Biochemist: A tryptophan lies near the end of the target chain, in a helical stretch with other aromatic residues at the site in question. The target is a PD-(D/E)XK nuclease family protein from Cellulophaga, possibly just one domain of it.

The target sequence is: MNLPSFFEDDSKKINFKEAVDFYMSWTISCADKKYKNANKKVYNCARSILAKLLYFEHANGLSFSNIEVKKRFKNIDLWIELTVNEQEYALIIENKIDAKVHKDQLTQYQKIVEKHYNNKPQIIIEYVLLCPIPDLCKKNNSLHIATDFNYLSLKDISDVLKLKKTENQLFDEFWFNWIMKGK

The starting design, a 64-residue minibinder, is: MKLTFEFQGKTVTFEITPDNPFQALFDFFDFFAENITDDEEILEELNDILAKLFQAVKEFLESQ

Folding the sequences together gives this model.
């Protein structure tokens, strides 16, 4: 089985934020156990990244399956549903590239997500405020303290990666050449 | 293939090559980060270039 397709989900009018969302969506999807043998290096790297996004210390002993990524669902940038070792999870990611993160916006998103899962009390919901340009998001770090969103930069996420290449050009150019070697 | 755009009165060029067609996209990401601004008209110009470059990379890969 091949890795998931990257371009089947893109739109013709993509901006920088949406390009980052496409890479995150693709990377998260690569962690699904059905892709274990498609590219083992990408699979293991993607598992480490997804474990970090879900606030696990490492991916050891975790099985990720049934990954479904919804982009811009109910105005939330990335809404991921998955199974981790038979436990249902929702991972909610807000991608911010500007200097402003409003506390009221994050609180509203939490209410939307909680209402959506009102009939699923067993689901575990994790919230990430993703910052692809770290210097811009440092100004807003204090604004999310009163919500369940925790701040992560792309650099913070990339620090879980032990490899320097996977021999998949799409993965390597984003994570190793741009994020790890860039600014 | 070279793509040339006008940005703020100057020209900027990105090259899509068979060896690494994604390099042009990440060259633009660096350019975007260097020129990021609160001026919404300038930000819209940057995003318009990105959209055209992203589509060009997609079409290049699909033609191979």

What kind of evidence do we have?

Structural biologist: Every structure and every change in binding here comes from computation, and none has been measured. Each variant is compared with the template, the best design so far. The starting design has no reliable pose on the target, so its residues have no assignable contacts.

Biochemist: What happens with D to E at position 19, in a binder loop, plus E to D at position 34, in helix 1?

Structural biologist: By the model, the variant is about as likely to bind as the template, which stays. Both substitutions keep the negative charge, and the pose remains uncertain.

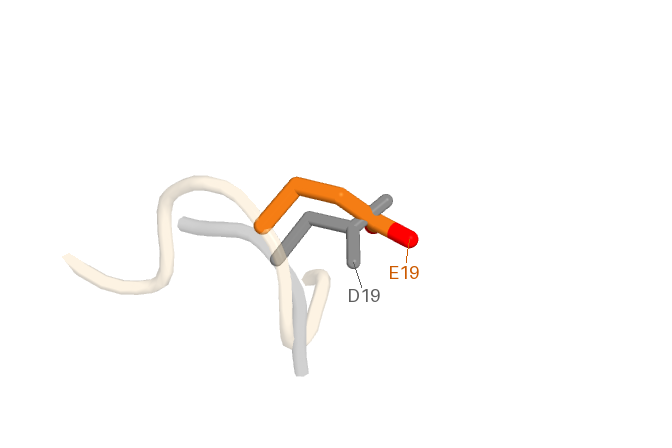
D to E at position 19, with no target residue near enough to draw; close-ups show old side chains gray, new ones orange and target residues blue. Here and below, any dashes link polar atoms that lie close in one sampled model; the text counts only contacts that most of the models share.

Biochemist: And K to F at position 58, in helix 2?

Structural biologist: That is predicted to destabilize the complex. A ring replaces a positive charge, but without a trustworthy pose the contacts offer no explanation.

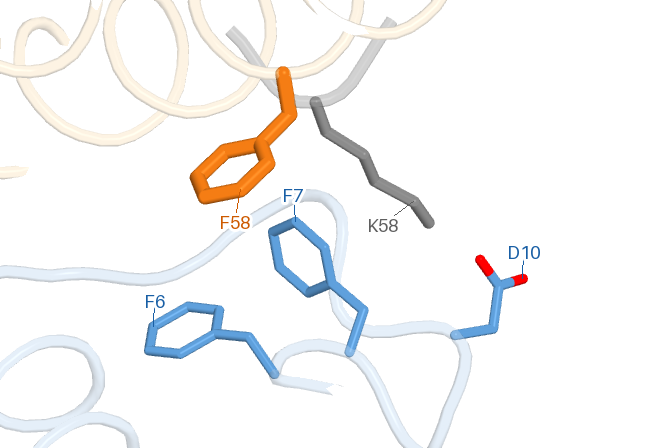
K to F at position 58, with target F6, F7 and D10.

Biochemist: Take F to Y at position 22 and D to N at position 30, both in helix 1, with L to E at position 50 in helix 2.

Structural biologist: The variant is less likely to bind, by the model, and its placement is still unresolved. Charging a hydrophobic helix position could be costly, but the three effects cannot be separated.

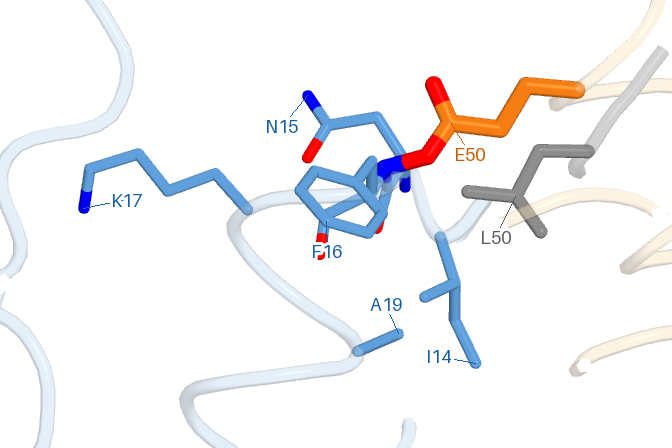
L to E at position 50, with target I14, N15, F16 and A19.

Biochemist: What about F to Y at position 22, Q to Y at position 23 and F to W at position 29, all in helix 1?

Structural biologist: The predicted effect is destabilizing. The added aromatic bulk yields no dependable pose, and no single substitution can be blamed.

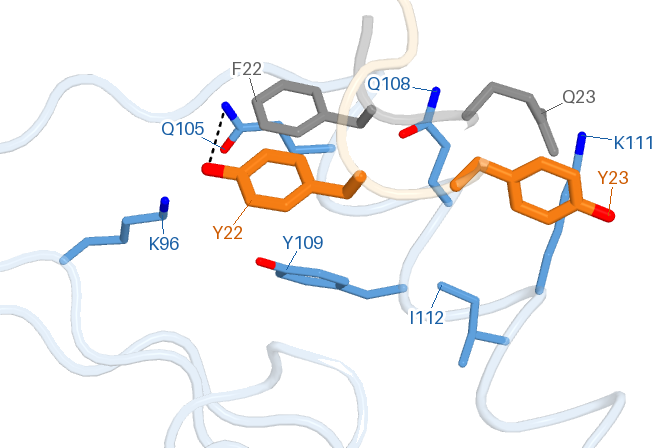
F to Y at position 22 and Q to Y at position 23, the old binder laid onto the new pose, with target Q105, Q108, Y109 and I112.

Biochemist: How does F to R at position 54, in helix 2, fare?

Structural biologist: The model makes binding less likely. There are no reliable contacts to interpret, though arginine is generally a poor substitute where a ring needs burying.

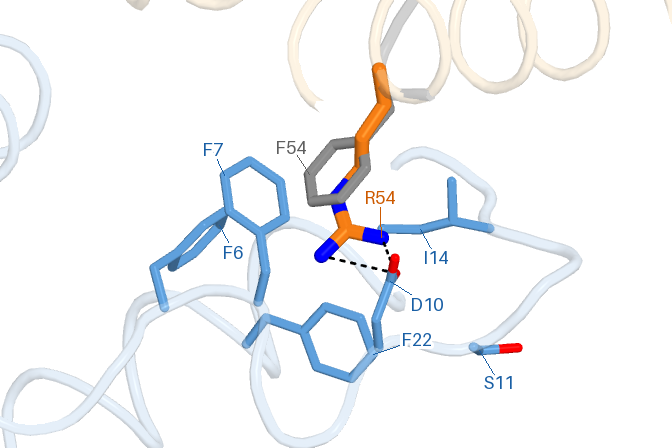
F to R at position 54, with target F6, F7, I14 and F22.

Biochemist: And F to Y at position 32, in helix 1?

Structural biologist: Predicted stability is essentially unchanged. The extra hydroxyl does not settle the pose, and the template keeps F32.

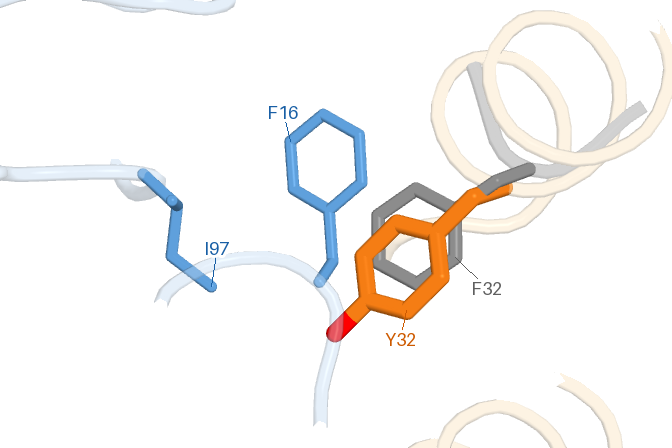
F to Y at position 32, with target F16 and I97.

Biochemist: Suppose helix 2 takes L to F at position 50 and A to P at position 51.

Structural biologist: The pair is predicted to destabilize the complex, which again has no clear arrangement. Proline lacks the backbone NH that a helix uses for hydrogen bonding, so it is a plausible cause, though untested alone.

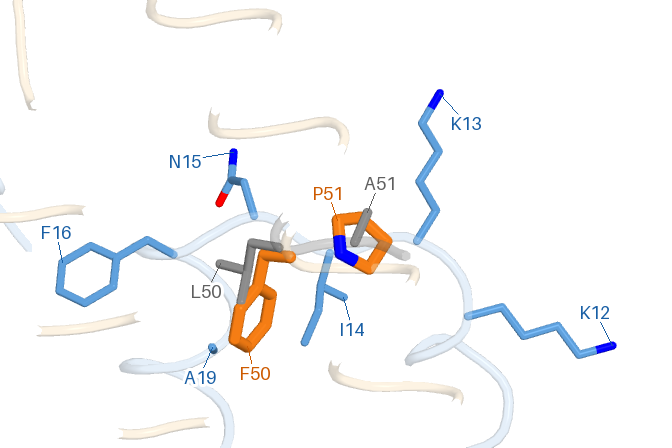
L to F at position 50 and A to P at position 51, with target K13, I14, N15 and F16.

Biochemist: What does F to V at position 26, in helix 1, do?

Structural biologist: It leaves the modelled chance of binding about level. The pose is uncertain with either side chain, and the template stays.

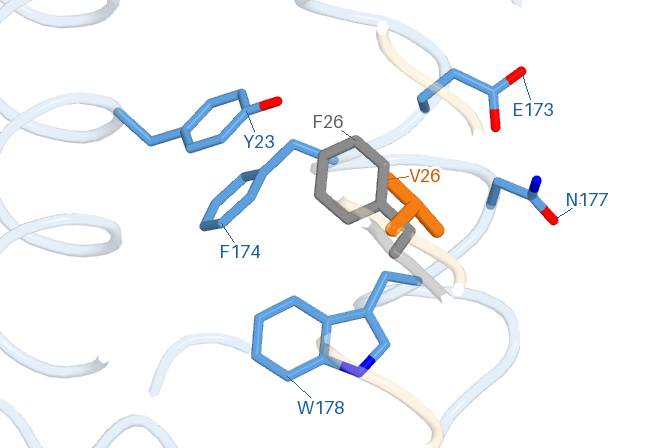
F to V at position 26, with target Y23, E173, F174 and W178.

Biochemist: Consider F to D at position 22, in helix 1, with L to V at position 61, in helix 2.

Structural biologist: This variant is less likely to bind, by the model. Both substitutions remove hydrophobic surface, but with no credible pose I cannot say which matters.

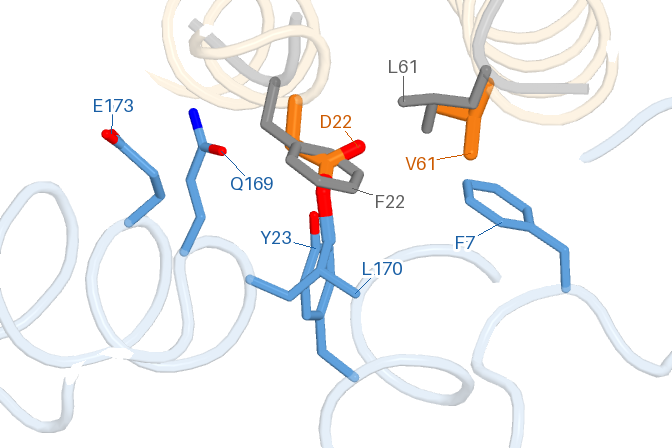
F to D at position 22 and L to V at position 61, with target F7, Q169, L170 and E173.

Biochemist: And N to K at position 20, in the loop before helix 1?

Structural biologist: That is predicted to stabilize the complex, and the variant becomes the template. There is now a defined pose, with K20 just grazing target Q169 and E173. A positive charge near that glutamate may help, although such light contact hardly explains the whole change.

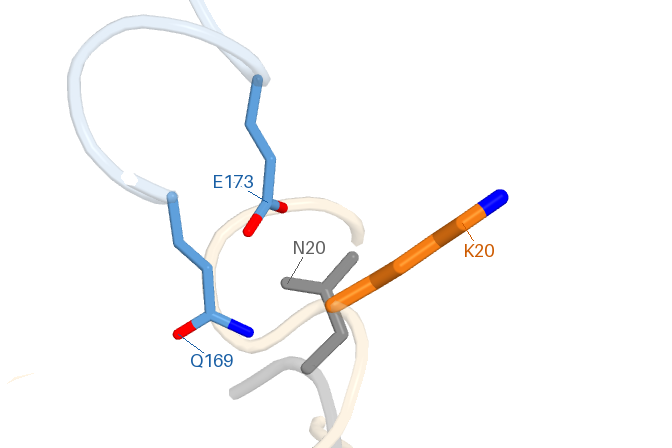
N to K at position 20, with target Q169 and E173.

Biochemist: In helix 2, the binder's A51 rests against target K13 and I14. What follows from A to S at position 51?

Structural biologist: The modelled interface improves, and S51 joins K20 in the template. The serine makes a hydrogen bond to the backbone of target I14. A loop can leave backbone polar groups exposed, and a small hydroxyl probably reaches one here without crowding it.

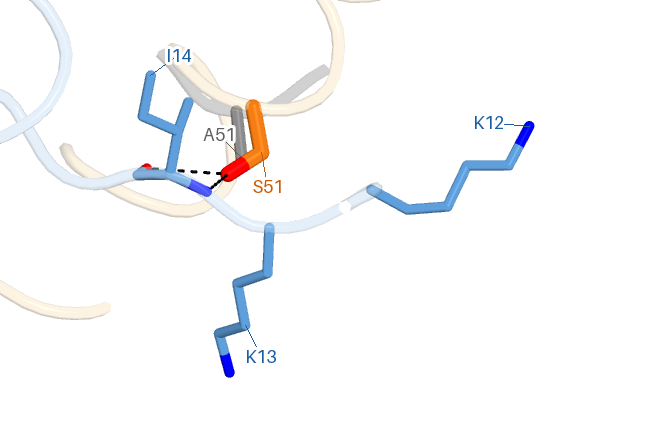
A to S at position 51, with target K12, K13 and I14.

Biochemist: Take F to A at position 22, F to W at position 29 and D to W at position 30. What do the old residues touch?

Structural biologist: The binder's F22 packs against target F7, Q169, L170 and E173, and its backbone hydrogen-bonds to E173. F29 lies on target F16, A19 and W178, while D30 has a hydrogen bond to W178 and a salt bridge to K181. With the substitutions, the variant is much less likely to bind, by the model, and the defined pose disappears. Removing a ring, enlarging another and losing the aspartate's polar contacts could each contribute.

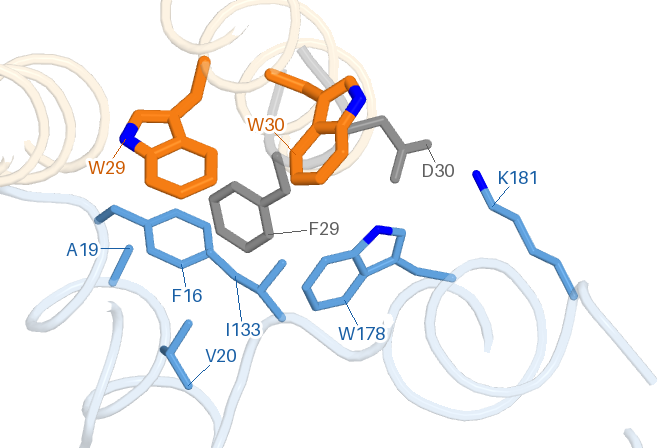
F to W at position 29 and D to W at position 30, laid onto the earlier pose, with target F16, A19, W178 and K181.

Biochemist: What about F to Y at position 22, Q to F at position 23 and S to M at position 51?

Structural biologist: F22 starts with those same contacts, the Q23 backbone bonds to target E173, and S51 bonds to the I14 backbone. The modelled interface deteriorates sharply. Y22 keeps the old contacts, F23 keeps its backbone bond and adds packing on target N177 and W178, and F29 reaches target V20 and Y23. M51, however, lies against K13 with no bond to I14. That loss may matter, though it is not isolated, and the extra packing does not rescue the variant.

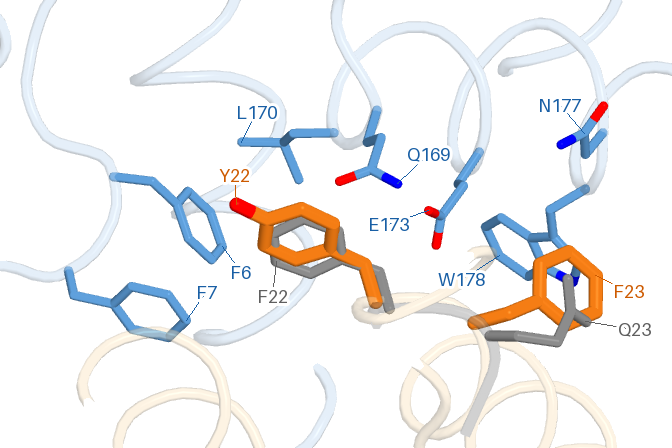
F to Y at position 22 and Q to F at position 23, with target F7, Q169, L170, E173, N177 and W178.

Biochemist: In helix 2, E44 brushes target K13, while N47 sits against N15 and hydrogen-bonds to the F16 backbone. What comes of E to D at position 44 with N to Y at position 47?

Structural biologist: They are predicted to destabilize the complex severely, leaving no reliable pose. I suspect the tyrosine, which is probably too long to reproduce the asparagine's bond to the backbone, but the shortened acid may share the blame.

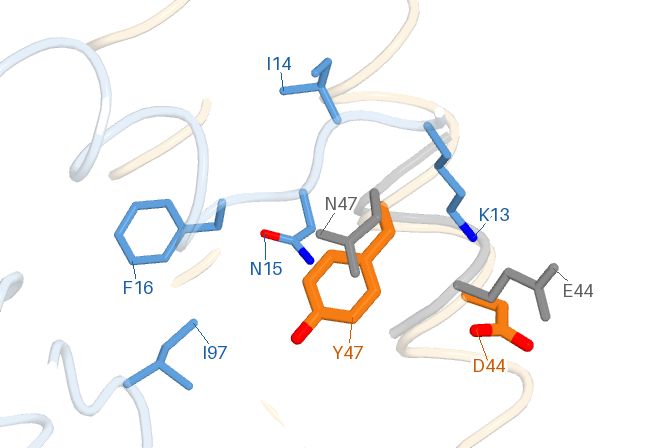
E to D at position 44 and N to Y at position 47, with target K13, I14, N15 and F16.

Biochemist: The binder's F54 nestles among target F6, F7, I14 and F22. What about F to V at position 54?

Structural biologist: Binding becomes far less likely, by the model. V54 retains only I14 and loses the target's phenylalanines. This lone substitution suggests that the hollow needs a large hydrophobic side chain, which also fits the earlier result with arginine.

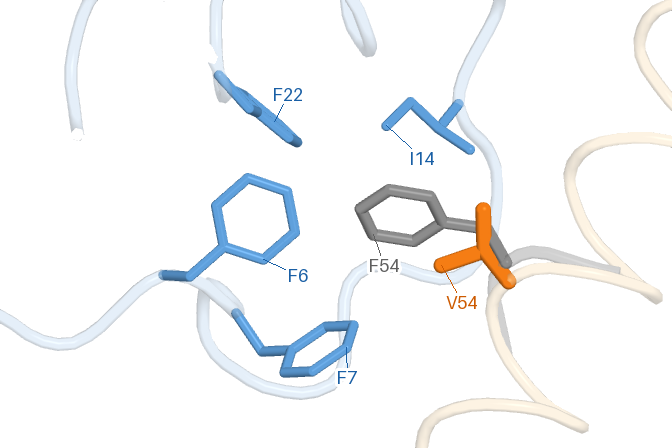
F to V at position 54, with target F6, F7, I14 and F22.

Biochemist: The binder's F26 contacts target Y23, E173, F174 and W178, and L61 contacts F7. How does F to S at position 26 fare with L to V at position 61?

Structural biologist: The modelled interface improves greatly, and both enter the template. S26 lies against target E173 and hydrogen-bonds to it, while V61 still meets F7. Binder F29 gains target Y23 and F174, and Q23 now packs against E173. Backbone bonds from binder P18 to Q169, and from F22 and Q23 to E173, are lost. Perhaps removing the ring lets F29 settle in while the hydroxyl satisfies the glutamate. Valine at position 26 made no difference in the unposed starting design, so smallness alone may not suffice, and neither of these substitutions is tested singly.

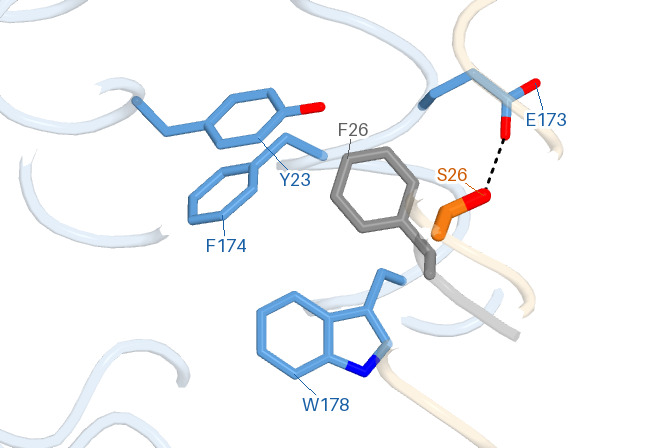
F to S at position 26, with target Y23, E173, F174 and W178.

Biochemist: What about F to W at position 29 with F to L at position 54?

Structural biologist: F29 now sits among target F16, A19, Y23, F174 and W178, and F54 among F6, F7, I14, A19 and F22. Replacing them is predicted to destabilize the complex heavily, and the pose becomes uncertain. Tryptophan may overfill one hollow while leucine underfills the other. Every variant with W29 has lost ground, though always with other substitutions present.

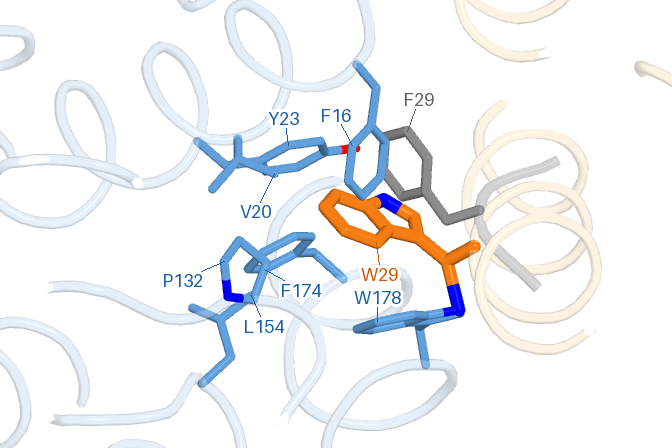
F to W at position 29, with target F16, V20, Y23, F174 and W178.

Biochemist: And F to Y at position 22, D to A at position 30 and, in helix 2, V to T at position 57?

Structural biologist: In this template, binder F22 packs against target F6, F7, Q169, L170 and E173, with a backbone bond to Q169. D30 hydrogen-bonds to W178, and V57 only skims F7. The variant is more likely to bind, by the model, and all three are kept. Y22 preserves the contacts, A30 barely reaches W178, and T57 sits more closely against F7. Binder L50 gains target A19 and S51 packs against I14, while K58 loses a salt bridge to target D10. Closer seating of helix 2 may outweigh the lost polar bonds. Y22 also appears in unfavorable variants, so it cannot simply take the credit.

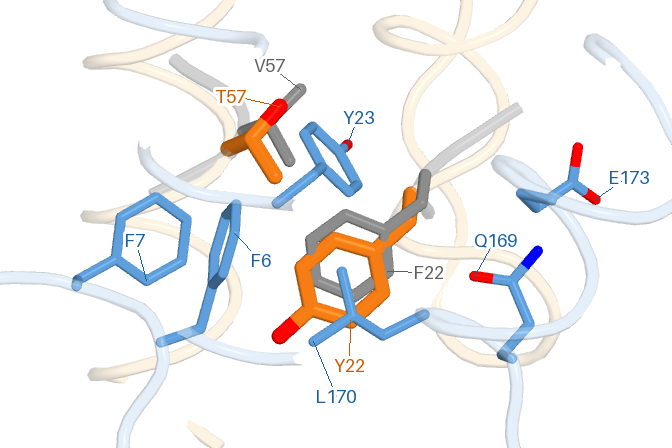
F to Y at position 22 and V to T at position 57, with target F6, F7, Q169, L170 and E173.

Biochemist: Which design comes out best overall?

Structural biologist: That variant, carrying K20, Y22, S26, A30, S51, T57 and V61. It is far more likely to bind than the starting design, by the model, and its interface is predicted with confidence.

Its sequence is: MKLTFEFQGKTVTFEITPDKPYQALSDFFAFFAENITDDEEILEELNDILSKLFQATKEFVESQ

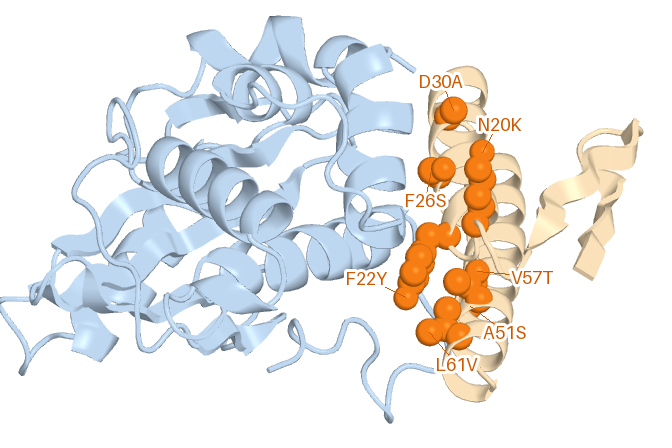
The final complex, with the target pale blue, the binder pale orange and side chains that differ from the start as orange spheres.

Biochemist: So what does this target want from a binder?

Structural biologist: The predictions favor an aromatic core. Phenylalanine at binder position 54 fills the hollow by target F6, F7, I14 and F22, and another at 29 meets F16, Y23, F174 and W178. Position 22 takes phenylalanine or tyrosine against F7 and L170. At the edges, binder F32, A33 and I36 cover target I133, and T57, K58 and V61 cover F7.

Around that core, the model favors compact polar side chains: N47 and S51 for the backbone of target F16 and I14, and S26 for E173, with a lysine nearby at 20. The predictions argue most clearly against shrinking or charging position 54. On the weaker evidence of combined substitutions, they also disfavor losing the ring at 22, tryptophan at 29, bulky residues at 47 or 51, and proline within helix 2.